# A minibinder against a HEPN domain protein from Thermomonas carbonis

Our starting design was a 94-residue minibinder that laid its β-sheet against a largely helical site on an LA2681-like HEPN domain-containing protein from Thermomonas carbonis. Every structure and binding effect here was predicted, and none was measured.

Target, possibly one domain of the protein: MSKVWIPTSKQHELLFAELGRCVYVFQGIEARLKMMLPHLIPPGKDASLAGEDPSNWRLYLDSKNTLGPLIQKLKEHVDSSHPELLDRDWTQIVKYRNEVMHHYVEQPFSRLDTESKFYEALNFLRHRRETAVPLLLILQDICIGLIDRLESDGAHTESIKLQWRAPNNSFKPRPLRGSA

Starting binder: MAKEIKLGGLKATIEELDERSGTRIEVGDLEFVYFYDKFQDKYVVFAFKVDGDDIEEIDFEHYDTEEEVLEYLDSLDEEKLEELYDELEELSED

In silico complex, binder last:
């Protein structure tokens, strides 16, 4: 039996970086839902959305709605104009977000007292991020398209779009070896 | 306890992790770790480049069976391993 195992500082840094990426991806999904939802619902049909004017989506960003309620609103209002949203397992996304954001330290591997727990922790976080990233990218495209329709000043429009683009190399899956 | 094996004709070592929860295979300064993830029902493979206490993840894959993992690992040769090194080093420099 080996001695008590202790992770290196680099192993800790890998886990914390992956945790941070997960947090950013789930928060990114939340923010984009807050932006787009007022534009999917006919005016006056849902008083919980930021005011009466969907173009005031910035006011909705300040709301305290969290991912679960936002997804419930999405499911109530999404239609065939956004088919990629209809085919998503939204329950899994909420579950994974809660597991990362609220229940990570409750996992048996979070104690990191054996070497295998480091790899289990890394896999736990990576799987959840990789499951969520495609949704973030879909929502990003929808939000970018909405900005084109809502803003008519070209320079102002491009500045806003930059704020809504996920960083290029931090939140996209890395290329896999041998992929075509 | 680590044992010497051949991996695609290259010398490597293989070691079971604590409580037989996974397997580590080392080839030069590369480390492959694979294990069964019961929640995904898949074998997960990590590849790292190791330099003392420094580690850099260079690959991450899933396979349905342990046989598929071992076939992938056994297919590695000196040229393929050099491709793993070079491709990820170039990506990290961008």
């Amino acid at each position: 039996m080996s001695k008590v195992w202790i992770p290196t500082s680099k192993q800790h840094e890998l886990l914390f970086a992956e945790l941070g990426r997960c947090v950013y991806v789930f928060q990114g999904i939340e923010a984009r839902l807050k932006m787009m939802l007022p534009h999917l619902i006919p005016p006056g049909k849902d008083a919980s959305l930021a005011g009466e004017d969907p173009s005031n989506w910035r006011l909705y960003l300040d709301s305290k709605n969290t991912l679960g309620p936002l997804i419930q609103k999405l499911k109530e209002h999404v239609d065939s104009s956004h088919p990629e949203l209809l085919d998503r397992d939204w329950t899994q996304i909420v579950k994974y977000r809660n597991e990362v954001m609220h229940h990570y330290v409750e996992q048996p591997f979070s104690r990191l007292d054996t070497e295998s727990k480091f790899y289990e922790a890394l896999n736990f976080l990576r799987h959840r991020r990789e499951t969520a990233v495609p949704l973030l990218l879909i929502l990003q495209d929808i939000c970018i398209g909405l900005i084109d329709r809502l803003e008519s000043d070209g320079a102002h429009t491009e500045s806003i779009k930059l704020q809504w683009r996920a960083p290029n190399n931090s939140f996209k899956p890395r290329p896999l070896r041998g992929s075509a | 306890m680590a044992k010497e094996i051949k991996l695609g004709g290259l010398k490597a070592t293989i070691e079971e992790l604590d409580e037989r929860s996974g397997t580590r295979i080392e080839v030069g300064d590369l480390e492959f770790v694979y294990f069964y993830d019961k929640f995904q029902d898949k074998y997960v493979v990590f590849a790292f480049k190791v330099d003392g206490d420094d580690i850099e993840e260079i690959d991450f894959e899933h396979y349905d069976t342990e046989e598929e993992v071992l076939e992938y690992l056994d297919s590695l040769d000196e040229e393929k391993l050099e491709e793993l090194y070079d491709e990820l080093e170039e990506l990290s420099e961008d």

The sheet covered target Y119, L122 and N123. A binder loop reached target T114 and S116, while the binder's second helix met target P175 and R177. We will follow mutations to the binder, comparing each design with the best so far, the reference.

## V to A at position 44, F to I at 60, L to F at 84, L to M at 88

In the sheet, V44 touched target N123, and F60 lay against target R126 and E130. Helical L84 and L88 met target R177 and, faintly, R174. The combination was predicted to diminish binding. The binder shifted, A44 only grazed its partner, I60 kept just target R126, and F84 moved to target L176. The smaller sheet residues may have covered too little.

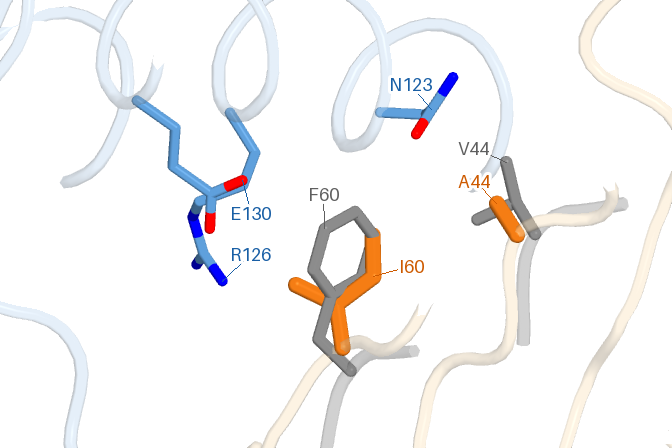
F to I at position 60 and V to A at 44 near target N123, R126 and E130, with old side chains gray, new ones orange and target residues blue. The close-ups each come from a single predicted structure, whose polar contacts are dashed; the text follows the consensus of the predictions, so the two can differ.

## D to T at position 18, D to L at 53, L to D at 88

Loop residue D18 hydrogen-bonded to target T114 and S116, whereas D53 and L88 only brushed the target. This set was computed to be strongly unfavorable, with no reliable placement of the binder. Lost hydrogen bonds or a charge replacing a helical leucine could have been responsible.

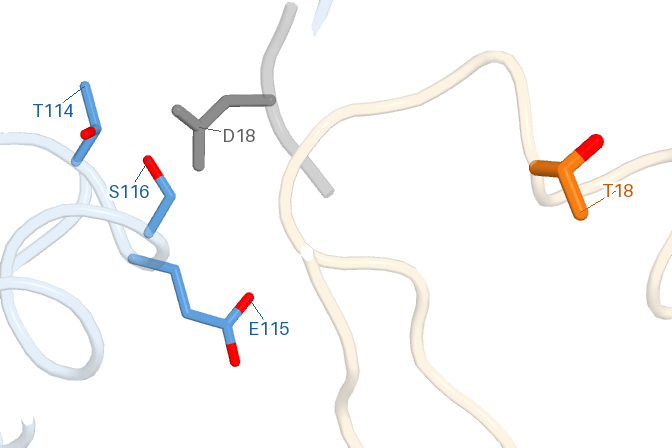
D to T at position 18, overlaid on the reference pose near target T114, E115 and S116.

## E to A at position 31

From the sheet, E31 hydrogen-bonded to target Y119 but sat near the like-charged target E115. Predicted binding was essentially unchanged. Alanine made no lasting contact, so relief from repulsion perhaps offset the lost bond.

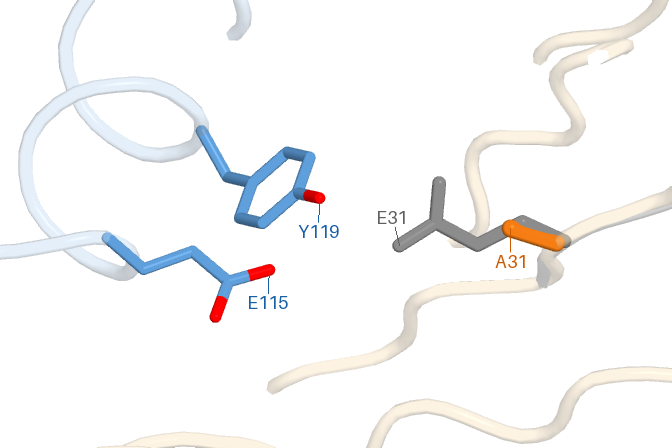
E to A at position 31, with target E115 and Y119.

## Q to Y at position 40

Loop residue Q40 rested on target H127 and hydrogen-bonded to it. Tyrosine was expected to reduce affinity. It kept the packing but bonded to target R128 instead. Other contacts appeared nearby, yet glutamine's flexible amide apparently suited the histidine better.

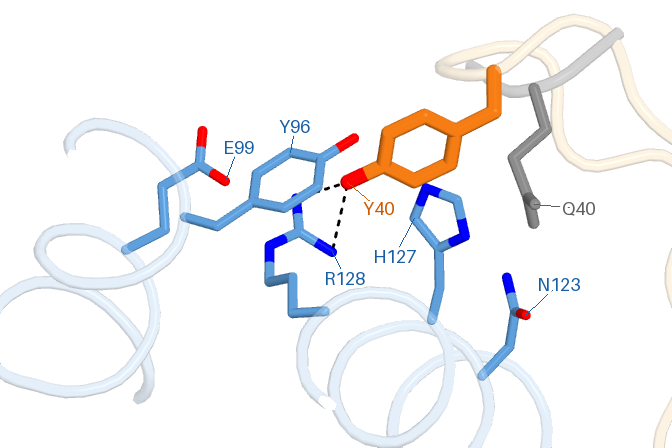
Q to Y at position 40, with target H127, R128 and neighbors.

## F to V at position 35, D to W at 37, V to Y at 44

All three sheet residues met target N123, D37 through a hydrogen bond, and F35 also touched target Y119. These mutations were predicted to diminish binding sharply, and no dependable complex emerged. Two bulky rings may have crowded the asparagine while valine left a gap.

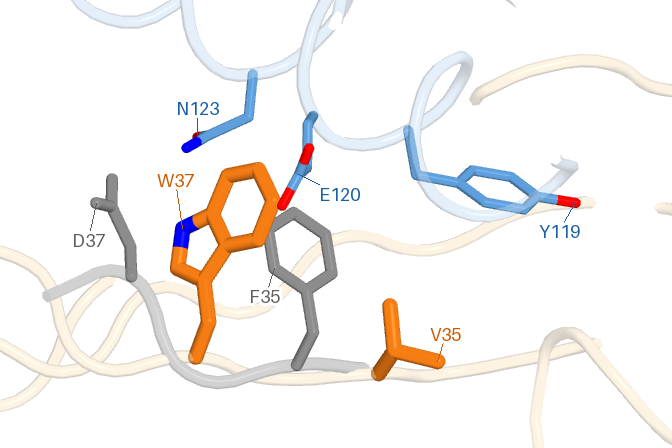
D to W at position 37 and F to V at 35, overlaid on the reference pose near target Y119, E120 and N123.

## F to Y at position 60

On the sixth strand, F60 lay against target R126 and E130. Adding a hydroxyl was computed to be favorable, and this design became the reference. Y60 preserved both contacts and gained a hydrogen bond to target N123, probably the source of the benefit.

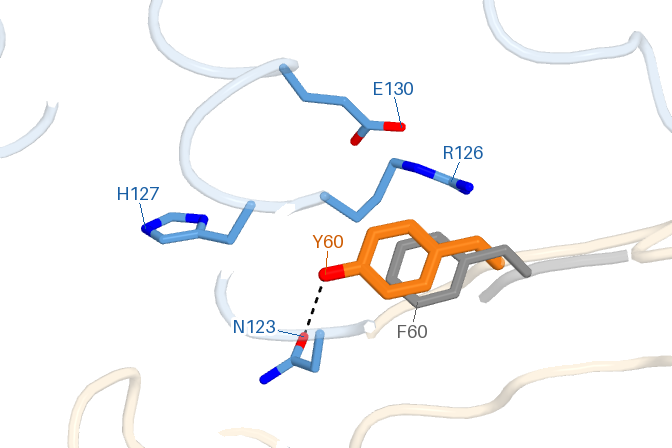
F to Y at position 60, with target N123, R126, H127 and E130.

## D to P at position 18, R to P at 20, F to K at 39

Of these loop residues, only D18 held steady contacts, with target T114 and S116. A large reduction in affinity was expected. The binder moved, both prolines bonded to target S116 through their backbones, and binder S21 lost its bond there. K39 approached the like-charged target R128. Either loop distortion or repulsion could have contributed.

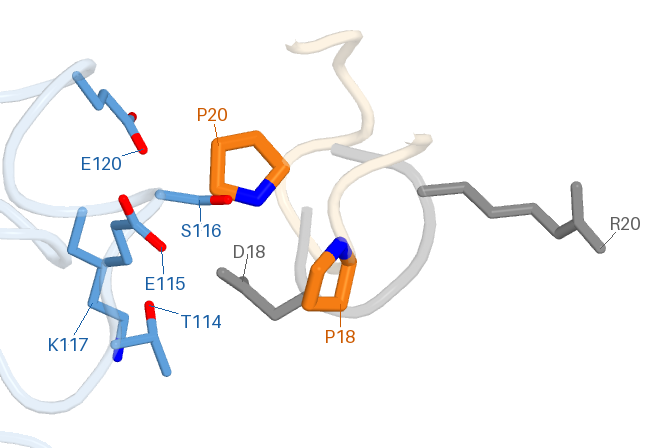
D to P at position 18 and R to P at 20, with target T114 through K117 and E120.

## D to N at position 18

This mutation removed the charge from the aspartate bonded to target T114 and S116 while keeping its shape. Even so, it was computed to be highly unfavorable, and the binder's position became uncertain. The carboxylate may have mattered for accepting hydrogen bonds or organizing the loop.

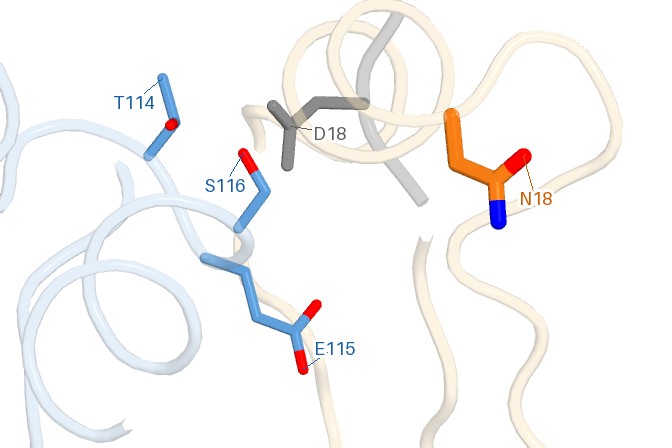
D to N at position 18, overlaid on the reference pose near target T114, E115 and S116.

## R to P at position 20, F to K at 39, I to M at 55

R20 and F39 had no stable partners, and sheet residue I55 touched target F118 in this reference. Together the mutations were predicted to boost binding, and all three were carried forward. P20 packed against target S116 and made a backbone hydrogen bond to it, while M55 reached target K10 and Q11. K39 met target Y96 and paired with E99, though target K95 and R128 were close.

The first two mutations had also accompanied proline at position 18, which suggests that proline was the earlier liability. However, D18 shed hydrogen bonds here, so those bonds alone did not explain its importance.

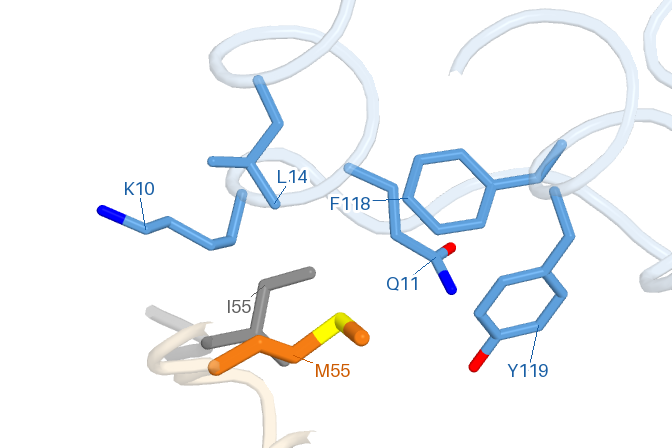
I to M at position 55, with target K10, Q11, L14, F118 and Y119.

## S to P at position 21

By now, loop residue S21 had no persistent target contact. Proline was computed to be about neutral and was not kept. It only skimmed target S116, presumably too lightly to matter.

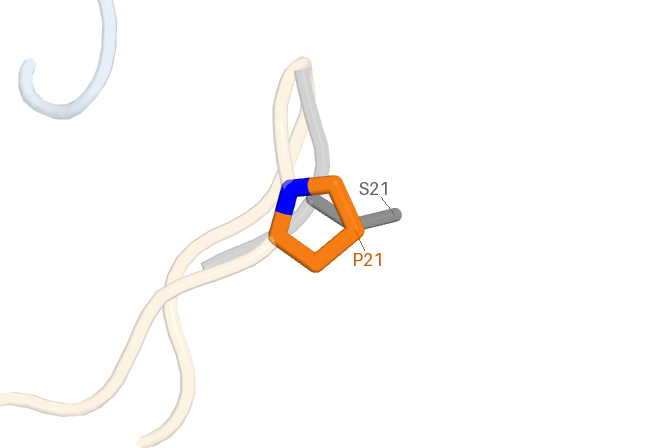
S to P at position 21, with no target residue near enough to draw.

## Y to R at position 60

Y60 bonded to target N123 and rested on target R126. Arginine was expected to reduce affinity greatly. It found no lasting partner, the binder shifted, and binder F46 lost touch with target Y119. Replacing a flat ring with a positive charge beside a target arginine probably cost packing and added repulsion.

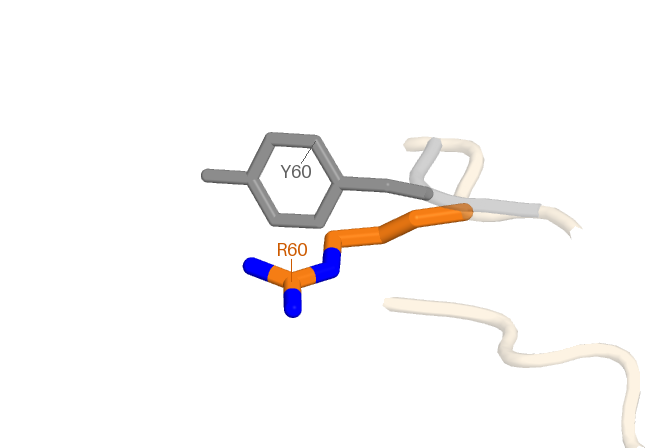
Y to R at position 60, with the old binder overlaid on the new pose and no target residue near enough to draw.

## G to A at position 22, L to F at 30, V to L at 45, D to S at 59

Among these strand residues, G22 grazed target S116, D59 grazed target R177, and the others had no steady partners. The design was expected to enhance affinity and became the reference. The new residues added no direct contacts, but P20 gained target E120, M55 gained target L14, and E31 moved away from target E115. An adjustment within the sheet was plausible, though the contacts left the cause unclear.

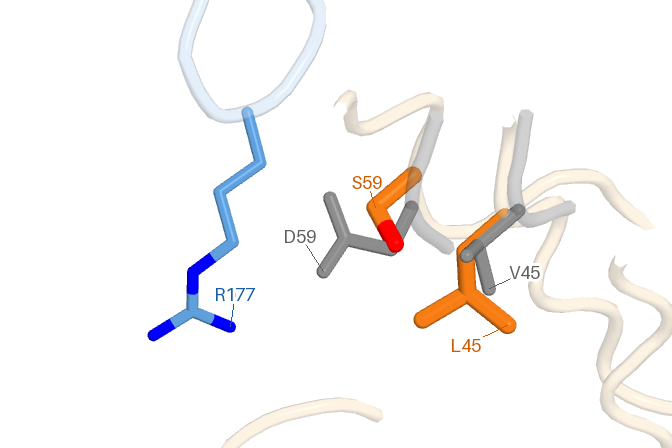
D to S at position 59 and V to L at 45, with target R177.

## K to R at position 39, F to Y at 48, E to M at 57, E to S at 87

K39 sat near target K95 and R128, and F48 touched target Y119. Sheet residue E57 and helical E87 formed salt bridges with target R126 and R177, respectively. The prediction was for diminished binding. R39 reached target Q107 and F124, Y48 kept its packing, and M57 met target L122. Both salt bridges disappeared, the likeliest cost.

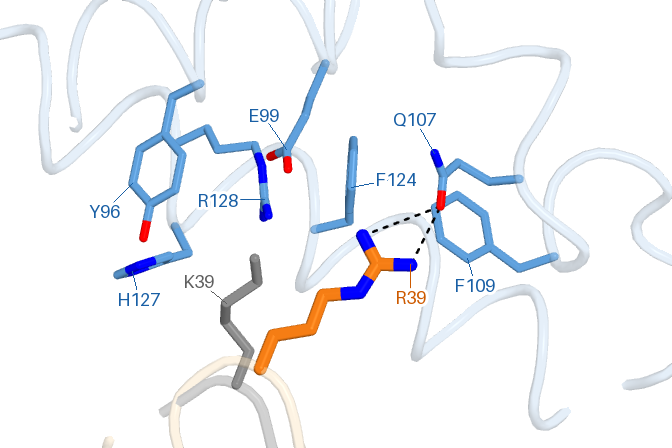
K to R at position 39, with target Q107, F124, R128 and neighbors.

## I to E at position 58, S to D at 59, Y to N at 60, E to H at 61

Along this strand, Y60 engaged target N123, R126 and E130, while the other three brushed target R177. The rewritten stretch was computed to be unfavorable. E58 and D59 gained salt bridges to target R177 and R126, and H61 bonded to the target backbone. But D59 neared target E130 and N60 made only glancing contacts, so repulsion and the missing ring may have outweighed the gains.

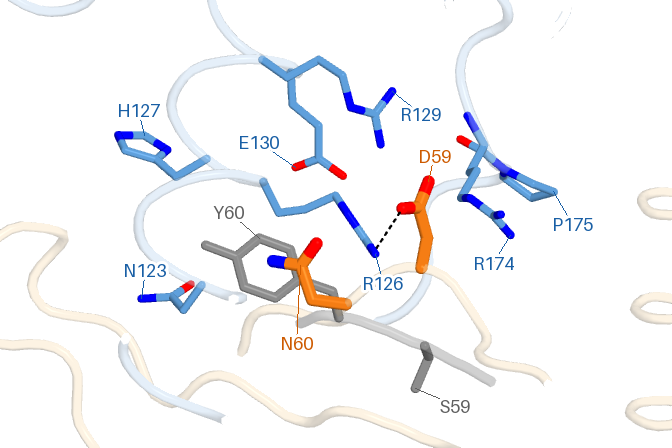
Y to N at position 60 and S to D at 59, with target N123, R126, E130, R174 and neighbors.

## E to D at position 19, V to A at 33, E to L at 61, L to Q at 91

E19 bonded through its backbone to target T114. V33, E61 and L91 met target Y119, R177 (faintly) and P175, respectively. Expected affinity hardly moved, and the reference stayed. D19 paired with target K117 but approached target D113. A33 and L61 packed on the same partners, and Q91 switched to target R174. Gains and losses perhaps canceled.

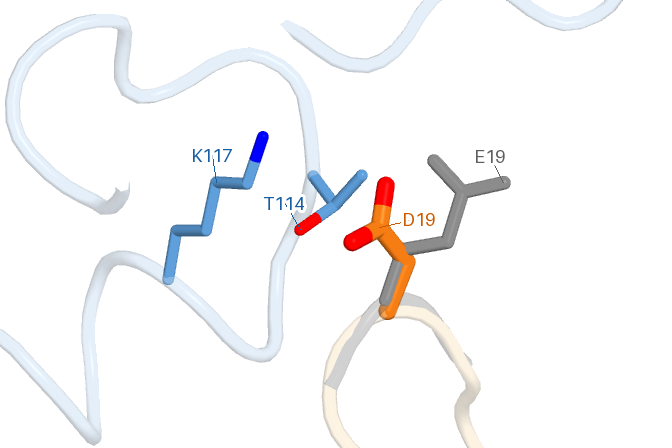
E to D at position 19, with target T114 and K117.

## L to I at position 17, A to E at 22, F to A at 46, L to S at 84

In the sheet, L17 touched target E115 and Y119, and F46 covered target L122 and N123. A22 and L84 lightly met target S116 and R177. This design was predicted to diminish binding severely and had no trustworthy docked arrangement. Removing a central ring or adding an acid near target E115 might explain it.

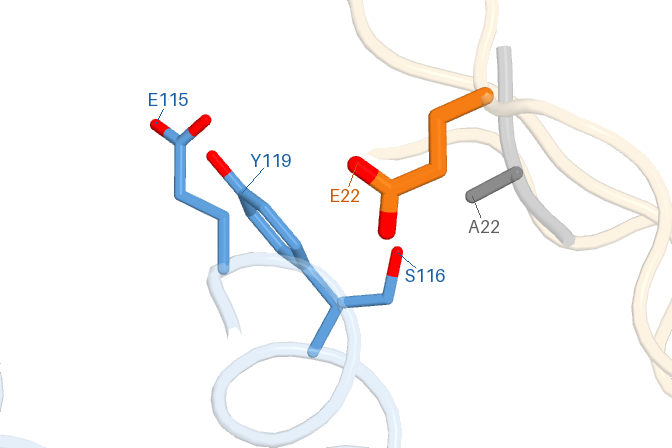
A to E at position 22, overlaid on the reference pose near target E115, S116 and Y119.

## Q to P at position 40, F to M at 48, Y to L at 60

Q40 and Y60 both hydrogen-bonded to target N123, Q40 also bonded to target H127, and F48 touched target Y119. The trio was expected to reduce affinity. All three replacements still packed against the target but made no hydrogen bonds, a loss that binder H62's new bond to target N123 apparently could not repay.

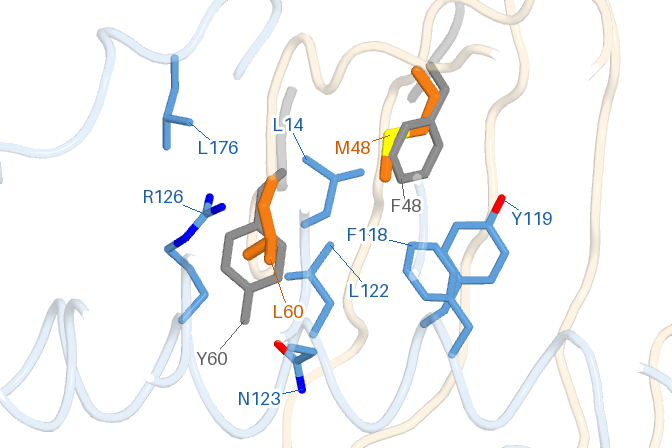
Y to L at position 60 and F to M at 48, with target Y119, N123, R126 and neighbors.

## The final design and the target's preferences

The best design carried P20, A22, F30, K39, L45, M55, S59 and Y60. Its interface was modelled with confidence, and it was predicted to bind far better than the start.

Final binder: MAKEIKLGGLKATIEELDEPSATRIEVGDFEFVYFYDKKQDKYVLFAFKVDGDDMEEISYEHYDTEEEVLEYLDSLDEEKLEELYDELEELSED

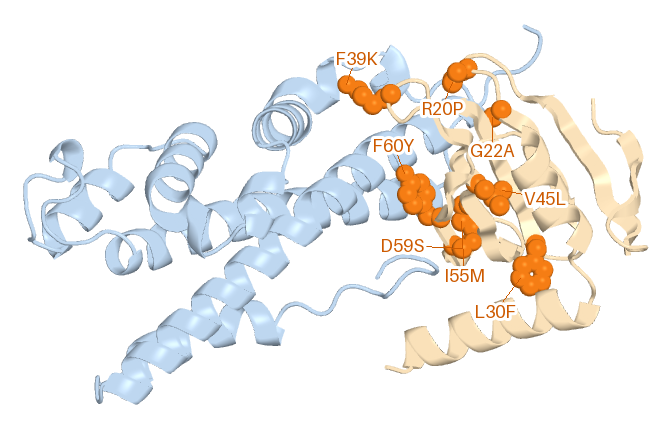
The final complex, with the target pale blue, the binder pale orange and side chains that differ from the start as orange spheres.

The predictions favored a hydrophobic sheet face, with binder L17, V33, F35, V44, F46 and F48 covering target Y119, L122 and N123. They also favored hydrogen-bonding side chains around target N123 and H127, supplied by binder D37, Q40 and Y60. Single mutations gave the clearest support to tyrosine at 60, aspartate at 18 and glutamine at 40.

Evidence from combined mutations was less certain, but it favored acids at 57 and 87 opposite target R126 and R177, along with P20 and M55 at the edges. Positions 21 and 31 tolerated the mutations tried. The predictions argued against replacing D18, putting arginine or smaller residues at 60, or greatly changing side-chain size at the center of the sheet.